# Designing a minibinder against a DUF4241 domain-containing protein

The target is a DUF4241 domain-containing protein from Massilimicrobiota.

Target sequence: MNNIEKITKRDNVEYIGDIELDKECTVSDPCYNMETWCMCKLKDMLPGNYHCFIKKNNDGLVSTLYIYHEKYIREPKTMIDFVSVDSGQAGFYDSDYFIKTRGKDDEEWKWYKEICSLTYHSDSSELTGGTKDKKCCVSSSGDGDGSYPLFIHKNTKGQIVSACIQYL

Starting binder sequence: MEYNYEELLALANRFIEFVSRIIESVTDPDDLERLSEAVRRFTRLFDRNVRRLASSGLSEAEREELIDARVELIQLKLELRRRLR

Modelled complex:
Amino acid sequence: MNNIEKITKRDNVEYIGDIELDKECTVSDPCYNMETWCMCKLKDMLPGNYHCFIKKNNDGLVSTLYIYHEKYIREPKTMIDFVSVDSGQAGFYDSDYFIKTRGKDDEEWKWYKEICSLTYHSDSSELTGGTKDKKCCVSSSGDGDGSYPLFIHKNTKGQIVSACIQYL
Amino acid sequence: MEYNYEELLALANRFIEFVSRIIESVTDPDDLERLSEAVRRFTRLFDRNVRRLASSGLSEAEREELIDARVELIQLKLELRRRLR
């Protein structure tokens, strides 16, 4: 049984795609840019492919957004920060990708509107989350706006191999 | 309060226009905080209605209009947050 299958056996956990991360991951509401200074950064990521999941509560709201390096399944349990949400969404992004898209010069908010189609306005998705460009994963943030704990897990070399934002 | 698509979009556009018109003239910190709270409350009402409407079916064009309105609401919220720093 592969790691995606092991993780989706957990109650109400759904796979939403993969992203490729280097050593730094930005964790943020997609509406923020460099001027807002509300973004978290994870600087010690194990580079590679990450499997992305959402967990939903009994009312169908996203309660958690997870990422796991493809070789790891251990749940992130060390709280390190809080993620601010002002547009009812949050996600994990390769940091270079985020700077090039939303972080500085997202003209007419084009990238942001595409993100909204994954979480807020998706036609037929029951997932209320998704991935884009293999560099970003995003979900709706439970009840919407707020401040939500960010958890990580590190391997024995001190590299981050899983993380989650817990909304509910 | 439940709104259909036309009502929600019209309400959002009026709210955005009103806030945009006055936002530069509001300078008292207490008034800025009240305006910021009004924008947050309206955005929550807007989002709840959009979620309900999406579950009953929205065309792609309707979704795009609501996303555009949402962007304007978020721009106002972030401007007020910046001023309240």

All structures and binding outcomes here are computed predictions, not laboratory measurements.

## Step 1: Y5F+R70K

Binder Y5, in helix 1, has no steady target contact. R70, in helix 3, hydrogen-bonds to the backbone of target S87 and rests against target Y120. Relative to the parent sequence (the best design so far), Y5F+R70K strengthens the predicted association.

F5 stays off the interface. K70 keeps arginine's contacts, packs against target S87 and C116, and adds a hydrogen bond to Y120. The slimmer lysine may fit this site better, although neither change is tested alone. Both are carried forward.

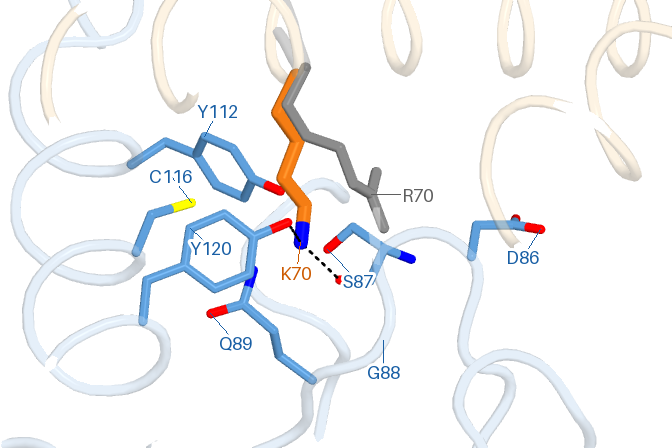
R70K near target S87, C116 and Y120, with the old side chain in gray, the new one in orange and target residues in blue. Here and below, any dashes link polar atoms that lie close in one sampled model; some don't hold up in repeat predictions, and the text doesn't count them.

## Step 2: I23V

Binder I23, in helix 1, makes no lasting contact with the target. Per the model, binding after I23V moves neither up nor down.

Valine makes none either, so losing one carbon here probably goes unnoticed at the interface. The parent sequence stands.

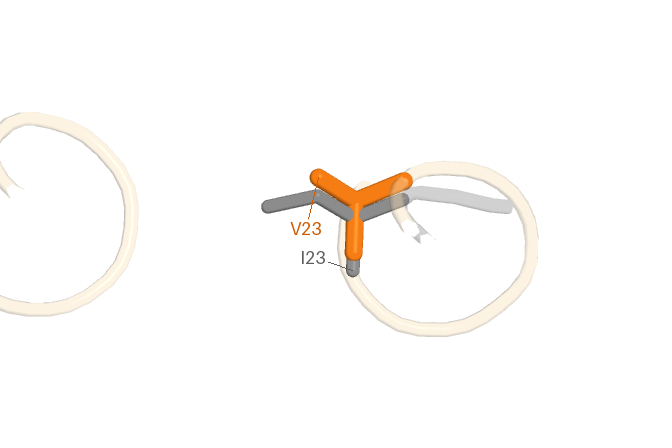
I23V, with no target residue near enough to be drawn.

## Step 3: R81K

Binder R81, late in helix 3, lies against target W37 and D86 and forms a salt bridge with D86. If R81K is made, predicted binding is better.

Lysine gives up W37 but keeps both interactions with D86, suggesting that the charge pair matters more than the aromatic contact. A repulsive approach between binder D47 and target D145 also disappears, which may help. K81 joins the parent sequence.

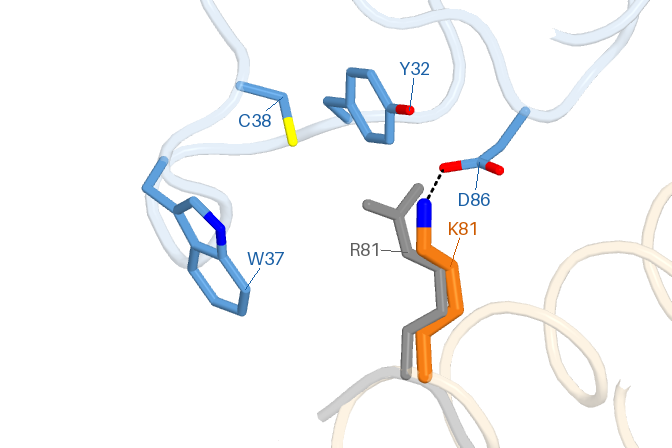
R81K beside target Y32, W37 and D86.

## Step 4: S55R

Binder S55, in helix 2, only grazes target S125. Relative to the parent sequence, S55R leaves the modelled association about the same.

Arginine reaches the backbone of target D59 with a hydrogen bond, while binder K70 loses its packing against target Y120. These effects may cancel, or an exposed hydrogen bond may simply add little. The change is dropped.

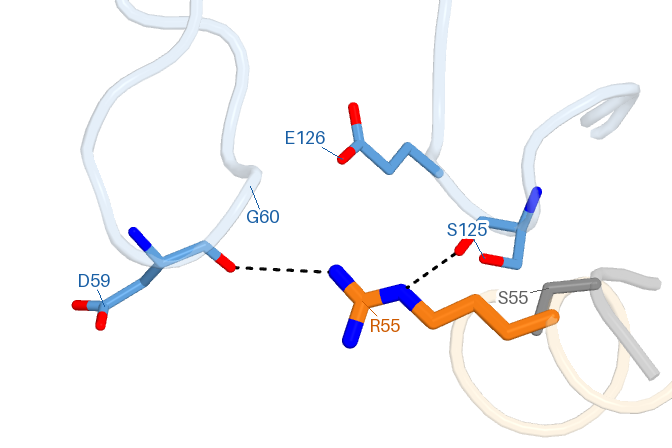
S55R with target D59, G60, S125 and E126.

## Step 5: A54H

Binder A54, in helix 2, brushes the target loop at Y120, H121 and S122. Per the model, binding after A54H moves downward.

Histidine packs against all three and hydrogen-bonds to their backbone, so the contacts do not explain the loss. Perhaps the ring crowds the loop or is costly to strip of water. Alanine stays.

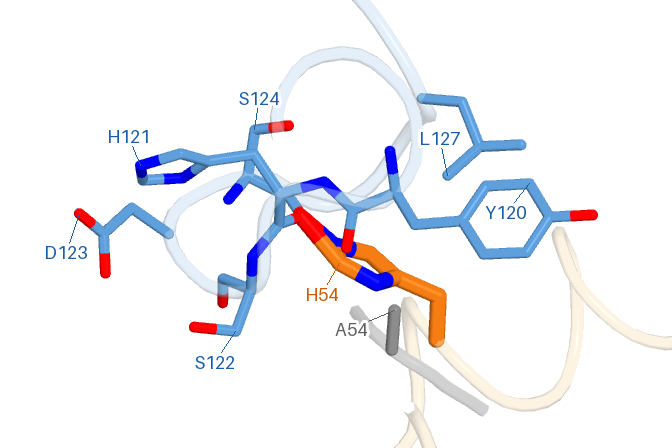
A54H next to target Y120, H121 and S122.

## Step 6: D47N+A54E+R85K

In helix 2, binder D47 hydrogen-bonds to target Y120, and A54 lightly touches the same loop. The binder's terminal R85 leans on target W37. With these changes, binding is expected to be much poorer.

N47 loses the hydrogen bond, E54 packs against Y120, and K85 retains W37. Binder K81 also stops packing on target D86. An amide is a weaker acceptor than a carboxylate, and position 54 may again resent a larger side chain, but the causes cannot be separated. None of the three is kept.

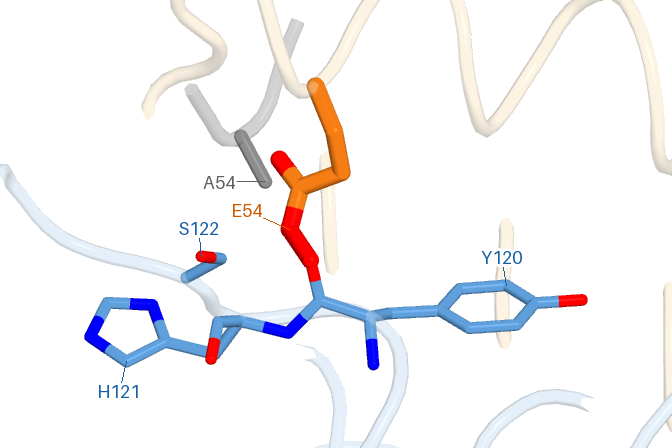
A54E near target Y120, H121 and S122.

## Step 7: L58F+D68S+K70E

Binder L58, in a loop, has no stable target contact. In helix 3, D68 forms a salt bridge with target K113, and K70 hydrogen-bonds to target S87 and Y120. Together, the changes weaken the predicted association with the target.

F58 just reaches target D123, while S68 and E70 barely meet their former partners. The hydrogen bond from binder D47 to Y120 also goes. Serine cannot form a salt bridge, and glutamate cannot donate a hydrogen bond to a backbone carbonyl, so either could account for the decline. The parent sequence is retained.

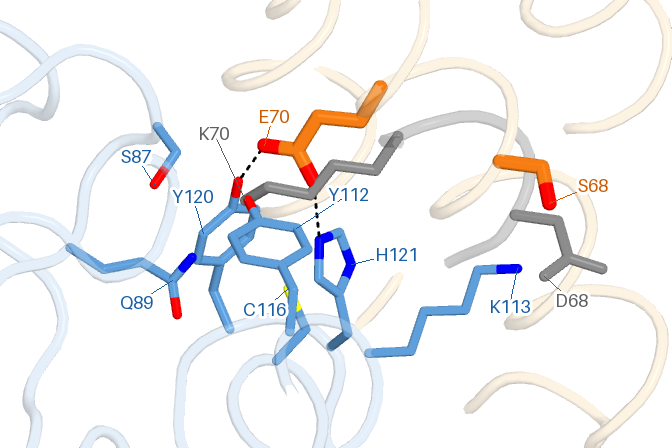
K70E and D68S with target S87, K113 and Y120.

## Step 8: I74V

Binder I74, in helix 3, nestles against target C31, S87 and W109. In the model, binding after I74V stays about level.

Valine keeps all three contacts. This largely nonpolar patch appears content with either branched side chain. With no gain, the parent sequence keeps isoleucine.

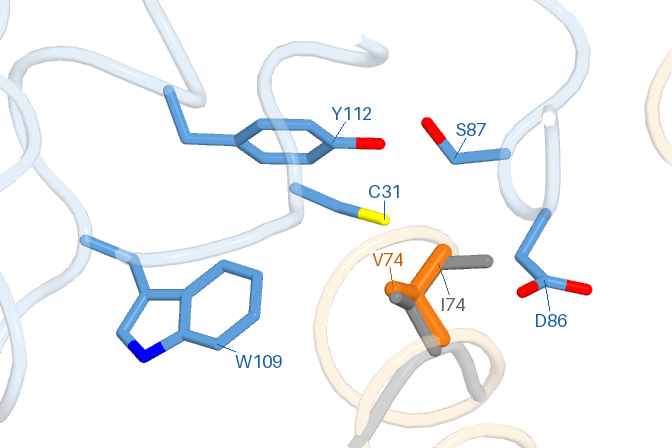
I74V against target C31, S87 and W109.

## Step 9: Q75R

Binder Q75, in helix 3, lies on target W109. If Q75R is made, predicted binding is comparable.

Arginine stays on the tryptophan and adds a hydrogen bond to the backbone of target E107. That bond may do little more than replace one to water. The change is not adopted.

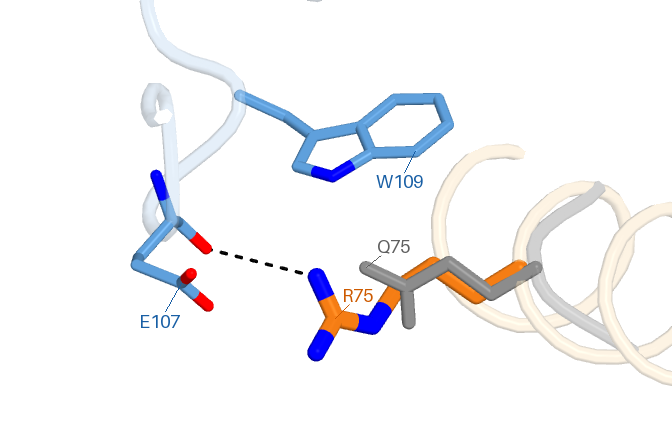
Q75R beside target E107 and W109.

## Step 10: V71M+R82H+R85I

Binder V71, in helix 3, packs against target W109, Y112 and K113. R82, further along the helix, has no steady partner, and R85 touches target W37. Relative to the parent sequence, these changes greatly weaken the predicted association.

The model cannot place this binder with confidence, so its contacts cannot be interpreted. Methionine might be too long for the space that valine fills, but either of the other changes could contribute. All three are discarded.

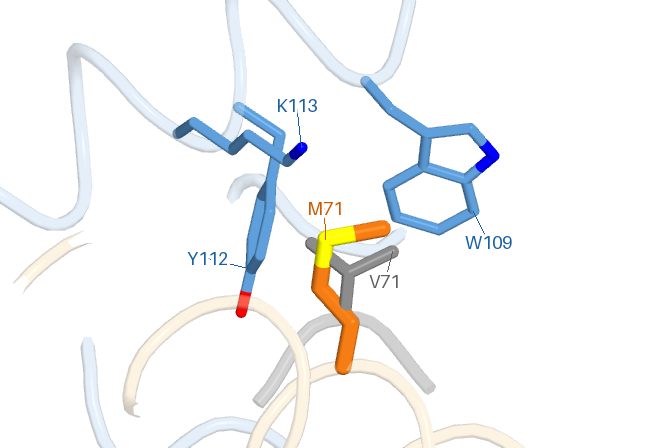
V71M with target W109, Y112 and K113.

## Step 11: Q75K

Binder position 75 still holds glutamine, resting on target W109. Per the model, binding after Q75K moves upward.

Lysine also rests on W109, so the contacts alone do not explain the gain. A cation can interact favorably with an aromatic ring, but arginine brought no benefit, so any such effect would have to depend on lysine's shape. K75 is carried forward.

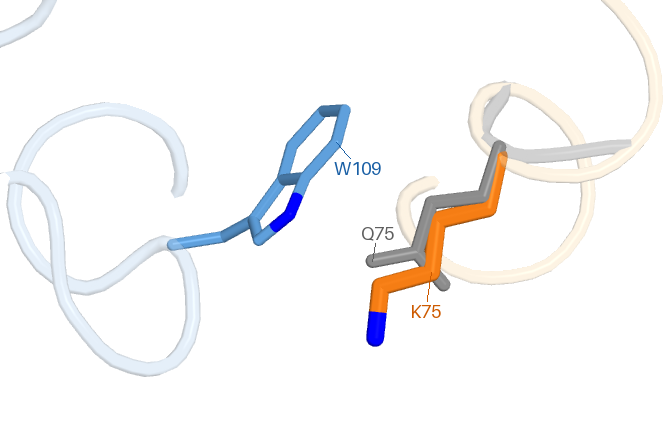
Q75K beside target W109.

## Step 12: D47T+G57Q+K77L

Binder D47 hydrogen-bonds to target Y120, though it sits near the like-charged target D145. Loop residue G57 has no regular contact. K77, in helix 3, forms salt bridges with target D86 and D145 and hydrogen-bonds to the D86 backbone. If these changes are made, predicted binding is far poorer.

T47 only skims target G88 and Y120, and Q57 finds no partner. L77 still packs against D86 but loses every polar interaction. Putting a hydrocarbon beside these aspartates is a likely cost, and the lost Y120 hydrogen bond may add to it. The parent sequence is unchanged.

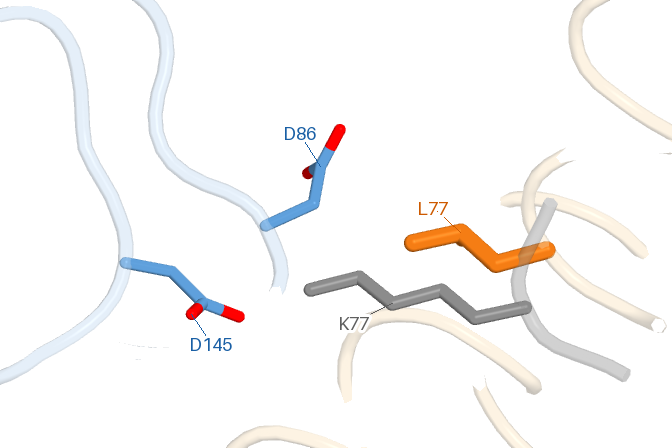
K77L near target D86 and D145.

## Step 13: R44K+G57S+K70T

Binder R44, in helix 2, lightly contacts target D143 and D145, and G57 has no steady partner. K70 hydrogen-bonds to target S87 and Y120 and packs against both, as well as C116. These changes sharply weaken the modelled association.

Neither K44 nor S57 holds a target contact, and T70 merely grazes target Y112. Binder I67 also loses its packing on target S117 and Y120. Threonine is probably too short to do lysine's job, though the other changes may share responsibility. None is retained.

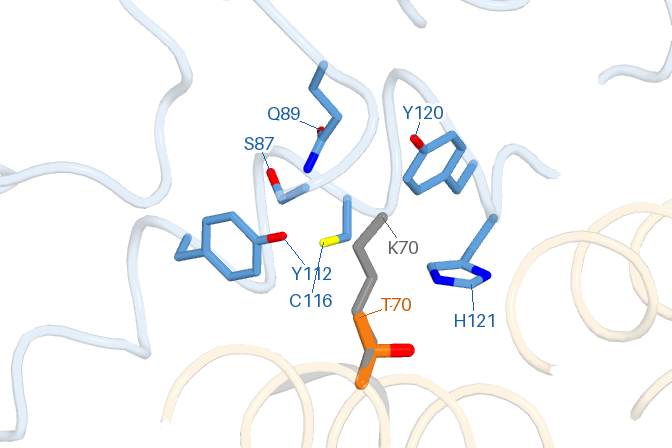
T70 replacing K70 among target S87, Y112, C116 and Y120.

## Step 14: T43L+S55R+I74V

In helix 2, binder T43 has no persistent target contact and S55 just touches target S122. I74 sits against target C31, S87 and W109. Per the model, binding after these changes rises.

L43 lightly meets target D86 and D145, R55 brushes target H121, and V74 preserves isoleucine's contacts. Nearby, binder R40 now packs against D145, and R44 forms a salt bridge with target D143. S55R and I74V were each neutral in an earlier parent sequence, which points to T43L, perhaps by settling helix 2 against the acidic loop. It is never tested alone, however, and the combination may matter. All three are carried forward.

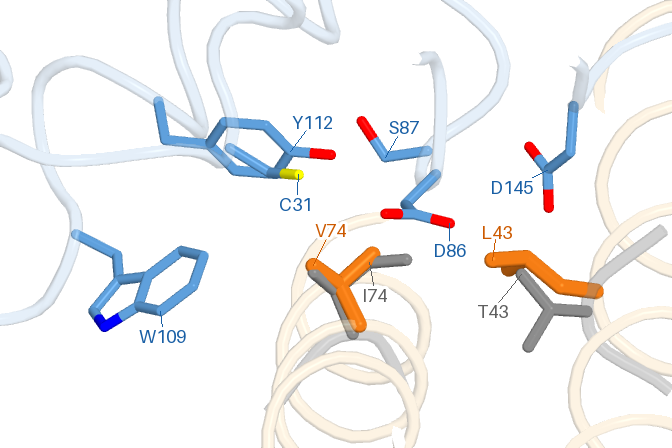
I74V and T43L with target C31, D86, S87, W109 and D145.

## Step 15: K70Q+V74I

Binder K70 hydrogen-bonds to target S87 and Y120, and V74 contacts target C31, S87 and W109. If K70Q+V74I is made, binding is expected to be poorer.

Q70 hydrogen-bonds to target Y112 and Y120 but loses the S87 backbone. I74 keeps valine's contacts and adds Y112, while binder R40 and R44 lose their new interactions. Since isoleucine and valine were interchangeable earlier, K70Q is the likelier cause. Both changes are dropped.

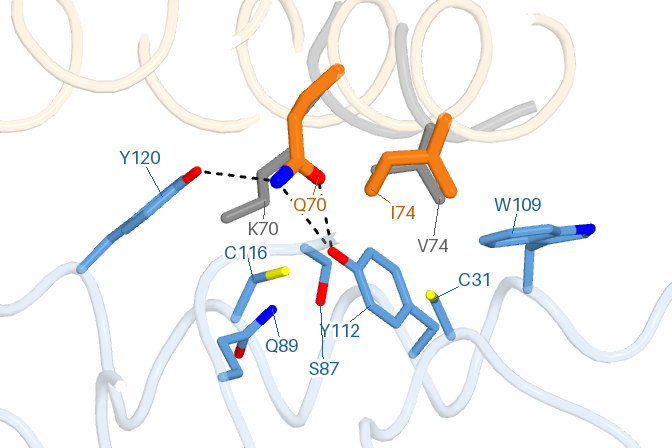
K70Q and V74I near target S87, W109, Y112 and Y120.

## What the predictions favor

The best design comes from step 14 and carries Y5F+T43L+S55R+R70K+I74V+Q75K+R81K. It is predicted to bind far better than the starting design, through a confidently modelled interface.

Final binder sequence: MEYNFEELLALANRFIEFVSRIIESVTDPDDLERLSEAVRRFLRLFDRNVRRLARSGLSEAEREELIDAKVELVKLKLELKRRLR

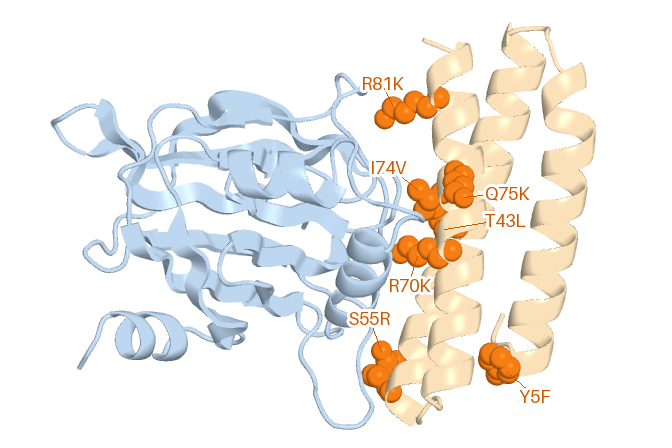
The final complex, with the target in pale blue, the binder in pale orange and the side chains that differ from the start as orange spheres.

The predictions favor positive charge facing the target's acidic loops: binder K77 pairs with D86 and D145, K81 with D86, and R44 with D143. They also favor a long hydrogen-bond donor at binder position 70, preferably lysine, that reaches both the S87 backbone and Y120 of the target. Acidic side chains suit binder positions 47 and 68, which meet target Y120 and K113.

The nonpolar contacts come largely from binder I67, V71, V74 and L78, which cover the target's C31, Y32, W109, Y112 and C116. Binder position 74 accepts valine or isoleucine, and at position 75, on target W109, lysine is preferred to glutamine or arginine.

The model argues against enlarging binder A54, even when that adds contacts. Losing the charge at binder position 47, 68, 70 or 77, or lengthening V71, also looks risky, although each was tried only alongside other changes.